# Antibody Fv edits against a TonB C-terminal domain-containing protein

## Target and site

The target was a TonB C-terminal domain-containing protein from Streptomycetaceae, possibly represented here by a single domain. The binder was an antibody Fv with a heavy chain (HC) and a light chain (LC).

Target sequence: MATYQPGVYAFAIVVSDPQRKVRPLEMRSNVTVDRPMTDQEIAQAIVTAAASDFPNEPVLHLRRPSYKLQLRRRH

Starting binder: VH: QVQLQQSGAELAKPGASVNLSCKASGYIQVRNYIHWVKQRPGQGLEWIGYINPNNGKISYNQQFKDKATLTADKSSSTAYMQLSRLTYEDSSVYYCARWLWIVSGSGGYLDVWGTGTTVTVSS VL: DVLMTQIPLSLPVSLGDQASISCRSSQNLLDSKGNNLLEWYLQKPGQSPKLLIYKASNRASGVPDRFSGSGSGTDFTLKISRVEAEDLGVYYCFQTLHSPYTFGSGTKLEIK

The predicted pose of the binder on its target:
């Protein structure tokens, strides 16, 4: 389980349905990490925030989606 | 690297309206809030409000509720502010700024600012 | 509205001096998670404001470690350990806990 140190990151995330009933979604954006966090914690926060911004994307509202997260420190 | 592109200077007469734009280049942010800030010549900063172009969520400083109208175009990632019924008090530099969220769920900050649009209200 | 009072309004310094700027809010800025939603911005002459500090004490990316923020609740301080020429301009505190969000009146850091 990867742990990320504080910083500003560019992220790419693919959110998928393990049962393949809804289409996956790829998102690219930026975020600040202000304490050491795991990739799972960051991915869950991104999906929760994105569901509010993009309410019409069904994969963001699955109870247990799978994630593939890539983070790159901007600085 | 990300920079907000603001529309050019406006010269207007009292009673008129002007439309200002703010376009983000680069990545589209989750929790994408564009804030607007007024600065009168030689004076401090006043917060006007924000809009989230992704979902249309808006908040206004009540002081500006009857002066400023915030809109957004999601497809172009552009936020707009209309200033109506202009008076000499509206002559200012108007900044837009993009909010960058903190993933732990505690707040954010204005990490990228536009270069400002000068509005001059003159007879 | 939350009133943000900055002291001093003008701070003349010599290069290399330590500088200290105070910001007091009329309301508590601690959120329910124990974070102070207080930021510091620097506006250099002719430029847009730039973030220095968020959540009272966290330096933004690329901000030199001679800048430090401290304080909690209603009383906050920005310190510059050794002032450099690039640090000159107007410093603003900004609170984002209570709507409407409000800036302090500003502190101009200038050469004696």
């Amino acid at each position: 389980m990867a742990t990320y140190q504080p910083g500003v990151y560019a992220f790419a995330i693919v959110v998928s349905d393990p049962q393949r009933k809804v289409r996956p979604l790829e998102m690219r954006s930026n975020v600040t990490v202000d304490r050491p966090m795991t990739d799972q914690e960051i991915a869950q926060a991104i999906v929760t925030a994105a569901a509010s911004d993009f309410p019409n994307e069904p994969v963001l509202h699955l109870r247990r989606p799978s994630y593939k997260l890539q983070l790159r420190r901007r600085h | 690297q990300v920079q907000l592109q603001q529309s050019g200077a406006e010269l207007a007469k009292p009673g008129a309206s002007v439309n200002l734009s703010c376009k983000a280049s680069g990545y589209i942010q989750v929790r994408n809030y564009i804030h607007w800030v007024k600065q009168r010549p030689g004076q401090g900063l006043e917060w006007i409000g924000y809009i989230n172009p992704n979902n249309g969520k808006i908040s206004y400083n009540q002081q500006f509720k009857d002066k400023a109208t915030l809109t957004a175009d999601k497809s172009s990632s552009t936020a707009y502010m209309q200033l109506s019924r202009l008076t000499y008090e509206d002559s200012s530099v108007y900044y837009c700024a993009r909010w960058l969220w903190i993933v732990s769920g505690s707040g954010g900050y204005l990490d990228v600012w536009g270069t400002g649009t000068t509005v001059t209200v003159s007879s | 509205d939350v009133l943000m009072t900055q002291i001093p309004l003008s701070l003349p310094v010599s290069l290399g001096d330590q500088a200290s700027i105070s910001c007091r809010s009329s309301q508590n800025l601690l959120d329910s998670k124990g974070n102070n939603l207080l930021e510091w911005y620097l506006q250099k002459p002719g430029q847009s404001p730039k973030l220095l500090i968020y959540k009272a004490s966290n330096r933004a990316s690329g901000v030199p470690d001679r800048f430090s923020g401290s304080g909690s609740g209603t009383d906050f301080t920005l310190k510059i350990s050794r002032v450099e020429a690039e640090d000159l301009g107007v410093y603003y505190c900004f609170q984002t806990l209570h709507s409407p969000y409000t800036f302090g009146s500003g502190t101009k850091l200038e050469i004696k």

Numbering runs sequentially along each chain rather than following an antibody scheme. Binder residues carry an HC or LC prefix, and unprefixed residues belong to the target. All structures and outcomes were predicted computationally, and none was tested by experiment.

The site comprised a strand running through Asn30, Val31 and Thr32, the loop after it, and a neighbouring helix bearing Ile42, Ile46, Ala49 and Asp53. CDR-H3 paired with the strand, while CDR-H1 and CDR-H2 met the end of the helix. Each mutant was compared with the reference, meaning the best design so far, initially the starting binder.

## HC Y27H and HC S104K

With HC Y27H and HC S104K, the binder was expected to bind less tightly. In CDR-H1, the histidine still lay against Arg28. In CDR-H3, the lysine rested on Met37 instead of hydrogen bonding to Asp34 as the serine had, and HC Val103 lost contact with Val33 and Ile42. A disturbed CDR-H3 was a plausible cause, although the edits were not separated.

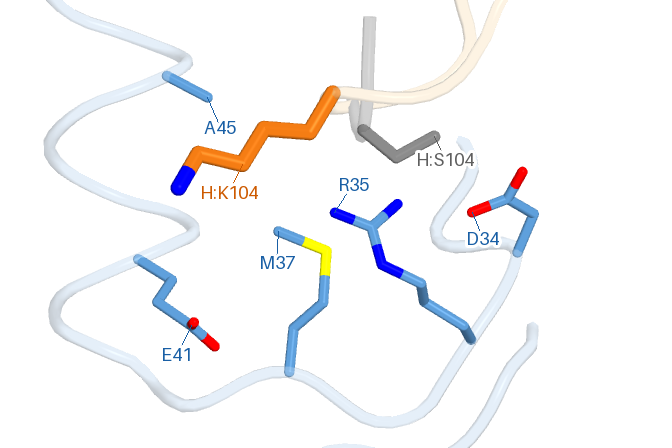
HC S104K near Asp34, Met37 and Ala45, with the old side chain in gray, the new one in orange and target residues in blue. These views use one predicted model apiece and draw its polar contacts as dashes; the text counts only contacts that most of the models share.

## HC W101L

HC W101L, within CDR-H3, was predicted to disfavor binding. The tryptophan had spanned Val31, Ile46 and Ala49 and hydrogen bonded to the Asn30 backbone. Leucine kept only the Val31 contact and the backbone pairing with Thr32, suggesting that it was too small to bridge strand and helix.

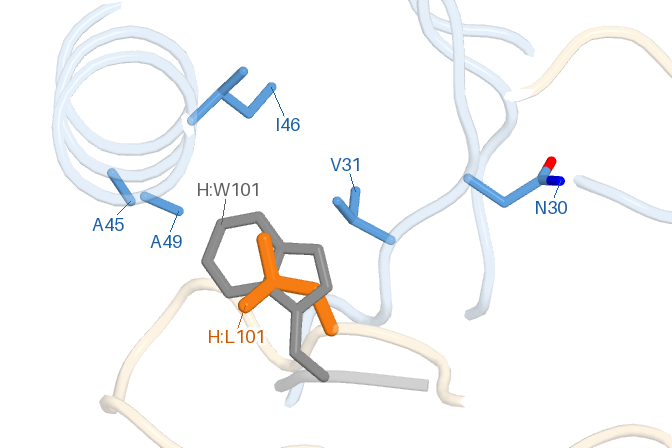
HC W101L with Asn30, Val31, Ile46 and Ala49.

## HC P53I and HC D111E

For HC P53I with HC D111E, predicted binding was higher, and this mutant became the reference. HC position 53, in CDR-H2, had no stable target contact before or after. In CDR-H3, glutamate, one methylene longer than aspartate, formed a new salt bridge with Arg74. That offered a possible explanation, but neither edit was tried alone.

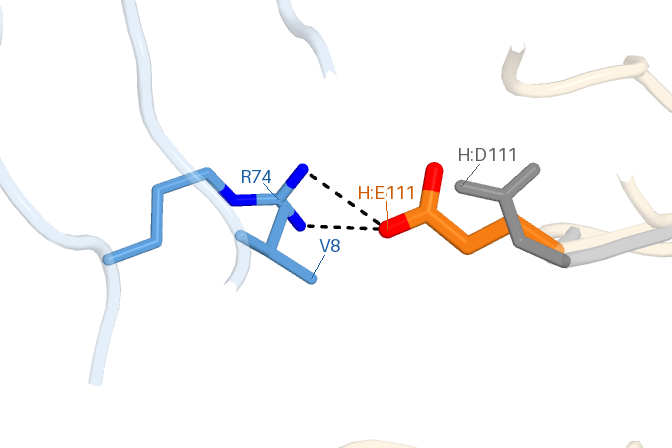
HC D111E with Val8 and Arg74.

## HC I28F

Per the model, HC I28F probably boosted affinity, and it was carried forward. The isoleucine had packed against Phe54, whereas the phenylalanine only grazed Arg28 and Ser29. Around it, HC Tyr27 and HC Gln29 gained hydrogen bonds involving backbone at Asn30 and Arg28, while the HC Gln29 side-chain bond to Ser29 and those from HC Asn52 and HC Asn54 to Asp53 disappeared. The benefit seemed indirect, arising from a reseating of CDR-H1 along the strand.

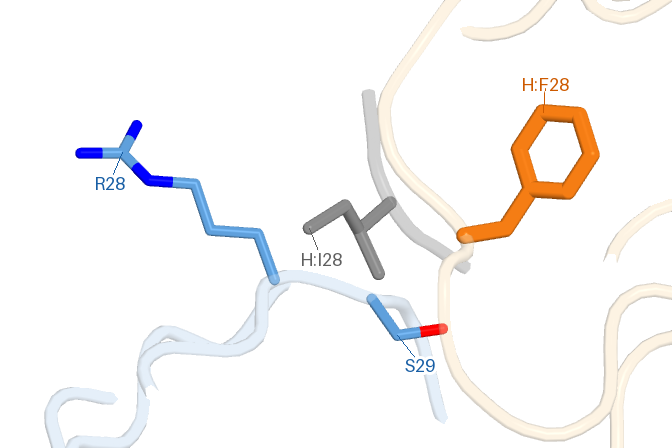
HC I28F with Arg28 and Ser29, the old binder laid onto the new pose.

## HC Y27G

With HC Y27G, the model suggested that the binder might well bind just as before, and the reference was kept. Glycine gave up the tyrosine's packing on Arg28 and its backbone bond to Asn30, and HC Gln29 lost a bond to Ser29. The ring therefore appeared dispensable.

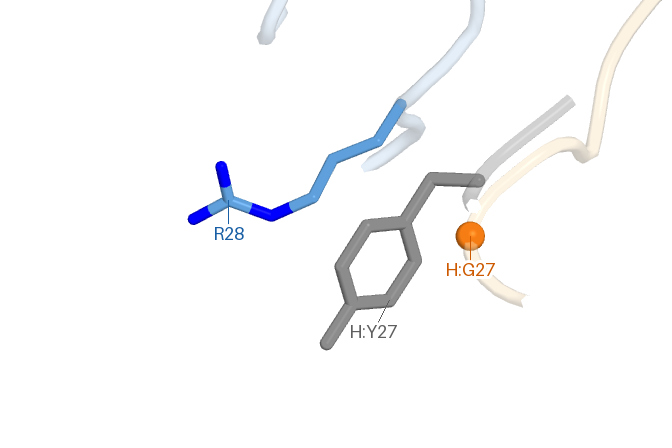
HC Y27G with Arg28.

## LC S61N

Computed against the reference, LC S61N was flat for binding and was not retained. In CDR-L2, the serine's packing on His75 gave way to a hydrogen bond from asparagine to that residue's backbone. At the target's presumably mobile C-terminus, such a bond may be worth little.

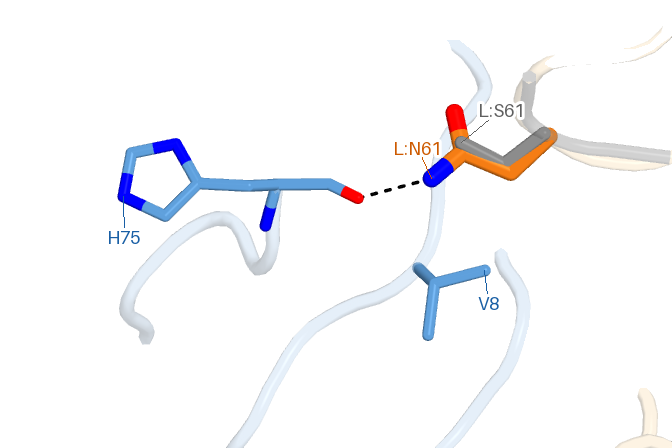
LC S61N with Val8 and His75.

## HC V30A and LC K55M

With HC V30A and LC K55M, weaker binding was expected. The CDR-H1 valine had nestled among Phe11, Met27, Ser29, Ala49 and Ala50, and alanine reached only Ala50. CDR-H1 also lost backbone bonds to Ser29 and Asn30. In CDR-L2, the uncharged methionine could not maintain the lysine's salt bridge with Asp34. Either the underfilled pocket or the missing charge could have been responsible.

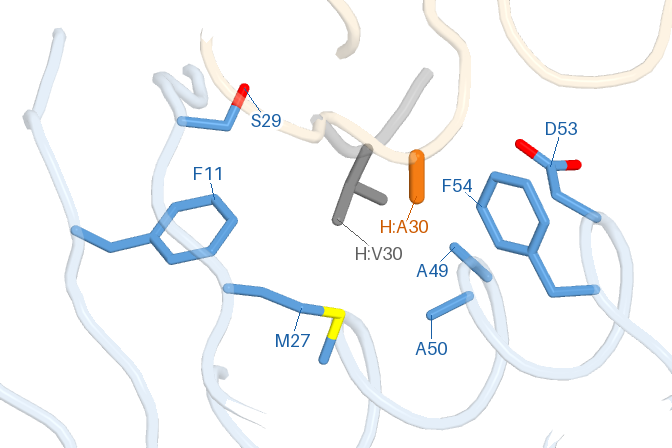
HC V30A with Phe11, Met27, Ser29, Ala49 and Ala50.

## HC L100Y and HC S104N

Together, HC L100Y and HC S104N in CDR-H3 disfavored binding in the model. Tyrosine kept the leucine's contact with Val8 but not those with Asn30 and Val31, and asparagine lost the serine's hydrogen bond to Asp34. The HC Glu111 salt bridge to Arg74 also broke, although HC Arg31 gained one to Asp53. Both replacements may have been too bulky, but their contributions could not be distinguished.

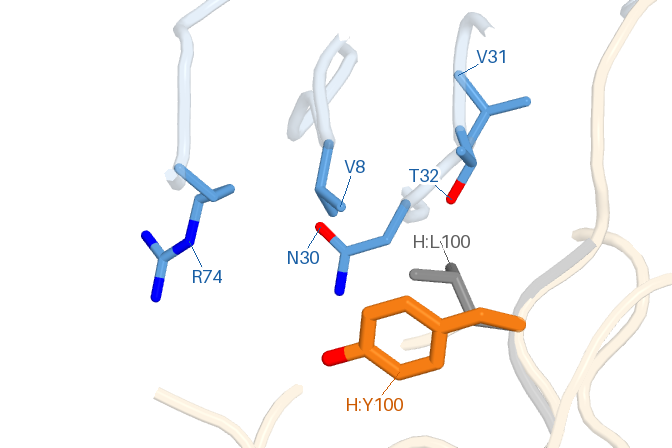
HC L100Y with Val8, Asn30, Val31 and Arg74.

## HC Y27R

For HC Y27R, predicted binding was lower. The arginine made only marginal contact with Arg28, and CDR-H1 lost hydrogen bonds to Arg28 and Asn30, while HC Asn52 and HC Asn54 regained theirs to Asp53. Because glycine had been tolerated, repulsion between the arginines was a likelier cause than loss of the ring.

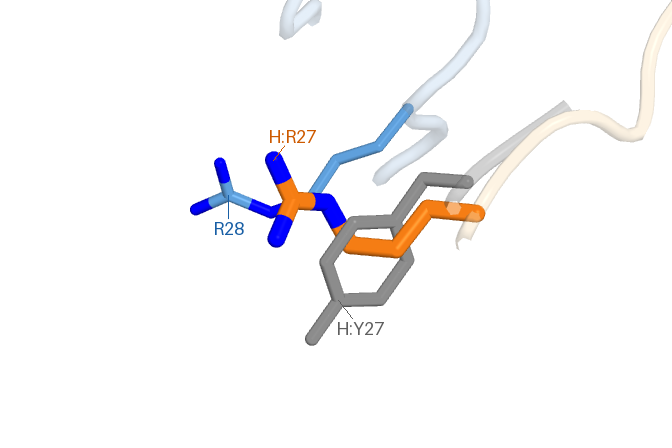
HC Y27R with Arg28.

## HC V103Y

According to the model, HC V103Y probably lowered affinity by a large margin. The valine had fitted among Val31, Val33, Met37 and Ile42. Tyrosine preserved the backbone pairing with Thr32 but lay against Met37 and Ala45, and CDR-H1 lost bonds to Arg28 and Asn30. The hydrophobic pocket was apparently too small for the ring.

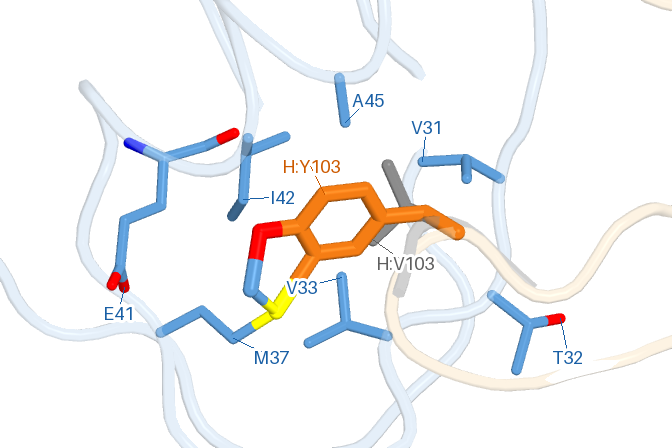
HC V103Y with Val31, Val33, Met37, Ile42 and Ala45.

## HC W101Y

With HC W101Y, the binder was predicted to engage the target much as before, and tryptophan was retained. Tyrosine lost the Ile46 contact and the hydrogen bond to Asn30, and HC Arg31 gained a salt bridge with Asp53. Unlike leucine, the ring still reached both Val31 and Ala49, which may have been sufficient.

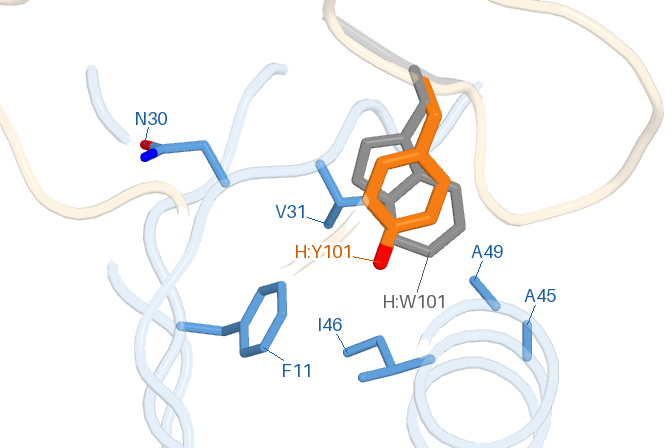
HC W101Y with Asn30, Val31, Ile46 and Ala49.

## HC R31M

The computed outcome for HC R31M was level with the reference, which stayed unchanged. Methionine reproduced this CDR-H1 arginine's packing on Ala49 and its backbone bond to Asp53. Neither interaction requires a charge, which probably explained the tolerance.

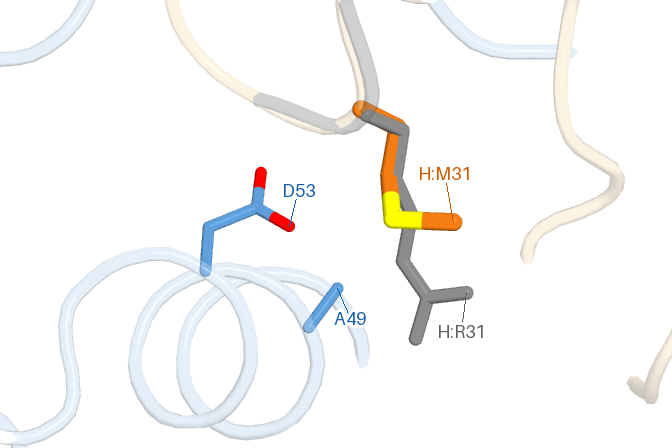
HC R31M with Ala49 and Asp53.

## HC F28L

With HC F28L, the binder was expected to hold the target less tightly. Leucine packed on Phe54, as isoleucine once had. The CDR-H1 bonds to Arg28 and Asn30 vanished, and the CDR-H2 bonds to Asp53 returned. This reversal supported the inference that phenylalanine acted through the placement of the loop.

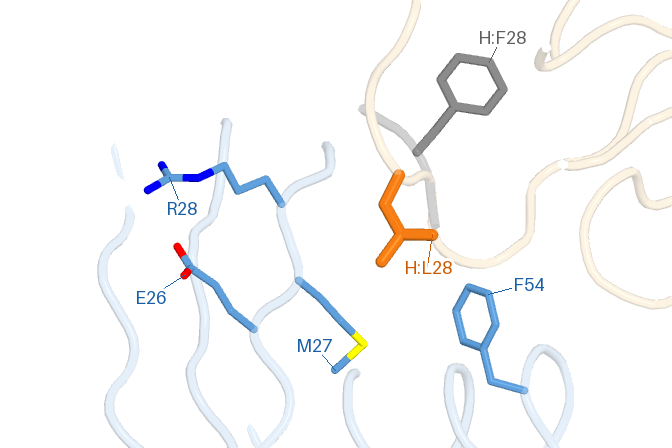
HC F28L with Arg28 and Phe54, the old binder laid onto the new pose.

## HC E111Y and LC S61A

HC E111Y with LC S61A had a neutral influence on predicted binding, and neither was kept. Tyrosine lost the salt bridge to Arg74 and merely brushed Val8, while alanine had little contact with His75. Unless the edits offset each other, the salt bridge was not essential, leaving the earlier gain from HC P53I and HC D111E without a firm explanation.

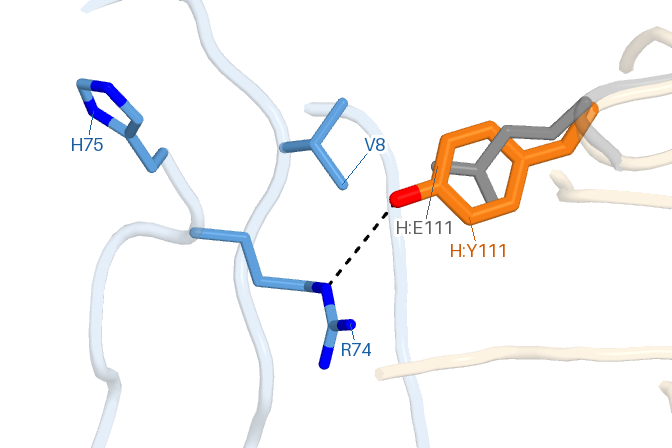
HC E111Y with Val8, Arg74 and His75.

## HC V30I

For HC V30I, modelled binding was steady, so valine remained. Isoleucine kept the contacts with Phe11, Met27, Ala49 and Ala50 and the backbone bond to Ser29, but no longer packed on Ser29. The pocket seemed to accept an extra carbon without rewarding it.

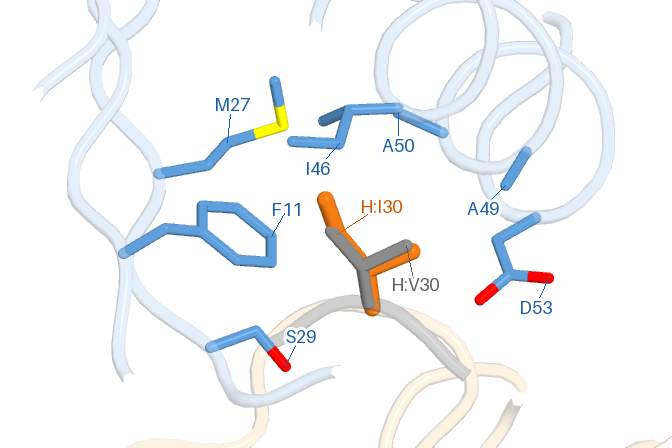
HC V30I with Phe11, Met27, Ser29, Ala49 and Ala50.

## HC W101F

Per the model, HC W101F probably did not alter affinity, and it was not adopted. Phenylalanine contacted Phe11, Val31 and Ala49, giving up Ile46 and the hydrogen bond to Asn30. As with tyrosine, the HC Arg31 salt bridge to Asp53 appeared. An aromatic ring seemed to matter more than the indole's hydrogen bond.

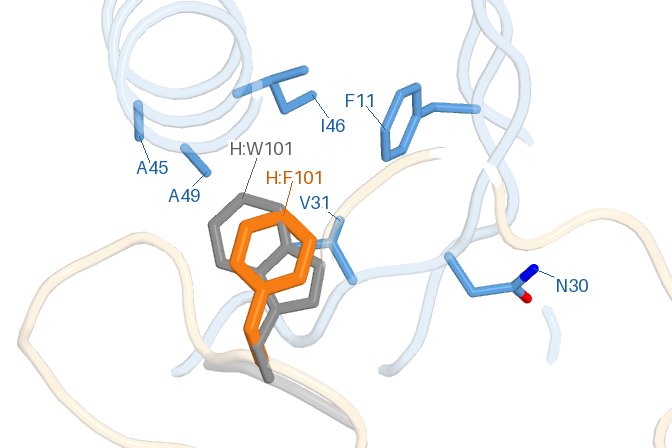
HC W101F with Phe11, Asn30, Val31, Ile46 and Ala49.

## HC I102F

With HC I102F, the predictions indicated that the binder might well bind more avidly, and this mutant became the reference. Like isoleucine, the CDR-H3 phenylalanine lay over Thr32 and Asp34. HC Val103 gained packing on Thr32, HC Ser104 a backbone bond to Asp34, and HC Arg31 a salt bridge with Asp53. That bridge had also appeared in unimproved mutants, so closer seating of CDR-H3 was the more plausible explanation.

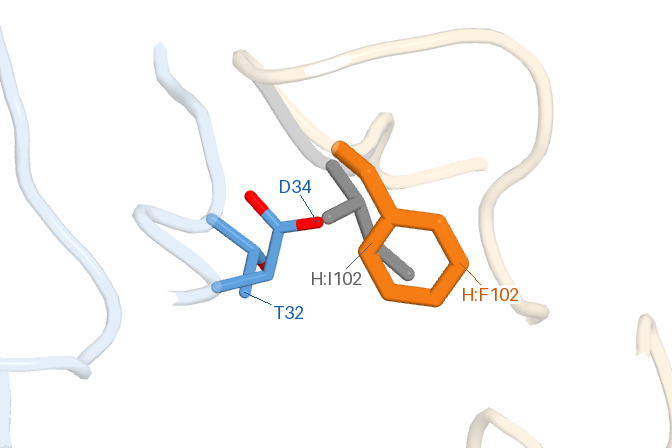
HC I102F with Thr32 and Asp34.

## HC W101S

Computed against the new reference, HC W101S was strongly negative for binding. Serine scarcely reached Val31 and Thr32, losing the tryptophan's packing on Phe11, Ile46 and Ala49 and its hydrogen bonds to the strand. CDR-H1 contacts shifted as well. The small polar side chain presumably left the hydrophobic groove empty.

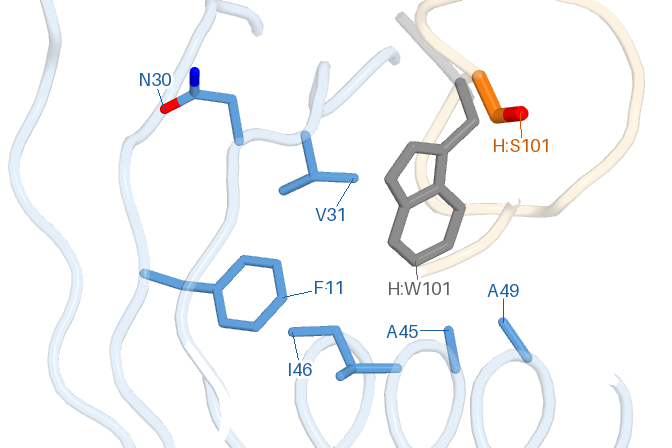
HC W101S with Phe11, Asn30, Val31, Ile46 and Ala49.

## Final design

The best design carried HC I28F, HC P53I, HC I102F and HC D111E. It was predicted to bind far better than the starting binder, and its interface was modelled with confidence.

Final binder: VH: QVQLQQSGAELAKPGASVNLSCKASGYFQVRNYIHWVKQRPGQGLEWIGYININNGKISYNQQFKDKATLTADKSSSTAYMQLSRLTYEDSSVYYCARWLWFVSGSGGYLEVWGTGTTVTVSS VL: DVLMTQIPLSLPVSLGDQASISCRSSQNLLDSKGNNLLEWYLQKPGQSPKLLIYKASNRASGVPDRFSGSGSGTDFTLKISRVEAEDLGVYYCFQTLHSPYTFGSGTKLEIK

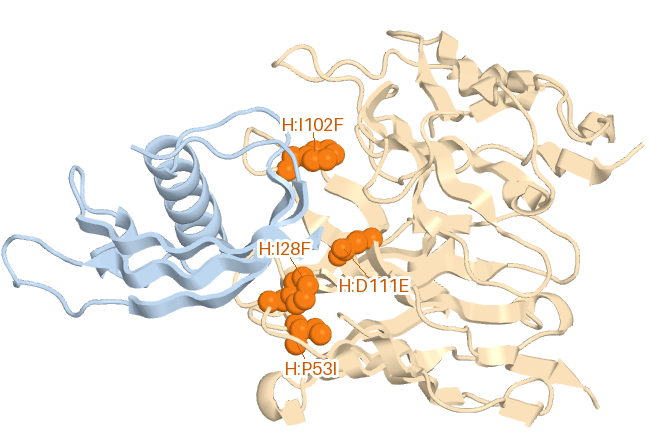
The final complex, with the target in pale blue, the binder in pale orange and side chains that differ from the start as orange spheres.

## What the target wants from a binder

The predictions favored loops that hydrogen bonded along the strand from Arg28 to Thr32 and filled the hydrophobic groove beside it. The clearest requirements were an aromatic ring at HC position 101, spanning Val31 and Ala49, and a compact side chain such as valine at HC position 103, facing Val33 and Ile42. Valine or isoleucine suited HC position 30, near Phe11. Phenylalanine was preferred at HC positions 28 and 102, apparently for how it seated each loop.

The predictions argued against leucine and especially serine at HC position 101, tyrosine at HC position 103, and arginine at HC position 27, beside Arg28. Paired edits more tentatively favored keeping HC Leu100, along with HC Ser104 and LC Lys55 as partners for Asp34. The substitutions tried at HC position 31 and LC position 61 made little predicted difference, and the salt bridge to Arg74 appeared optional.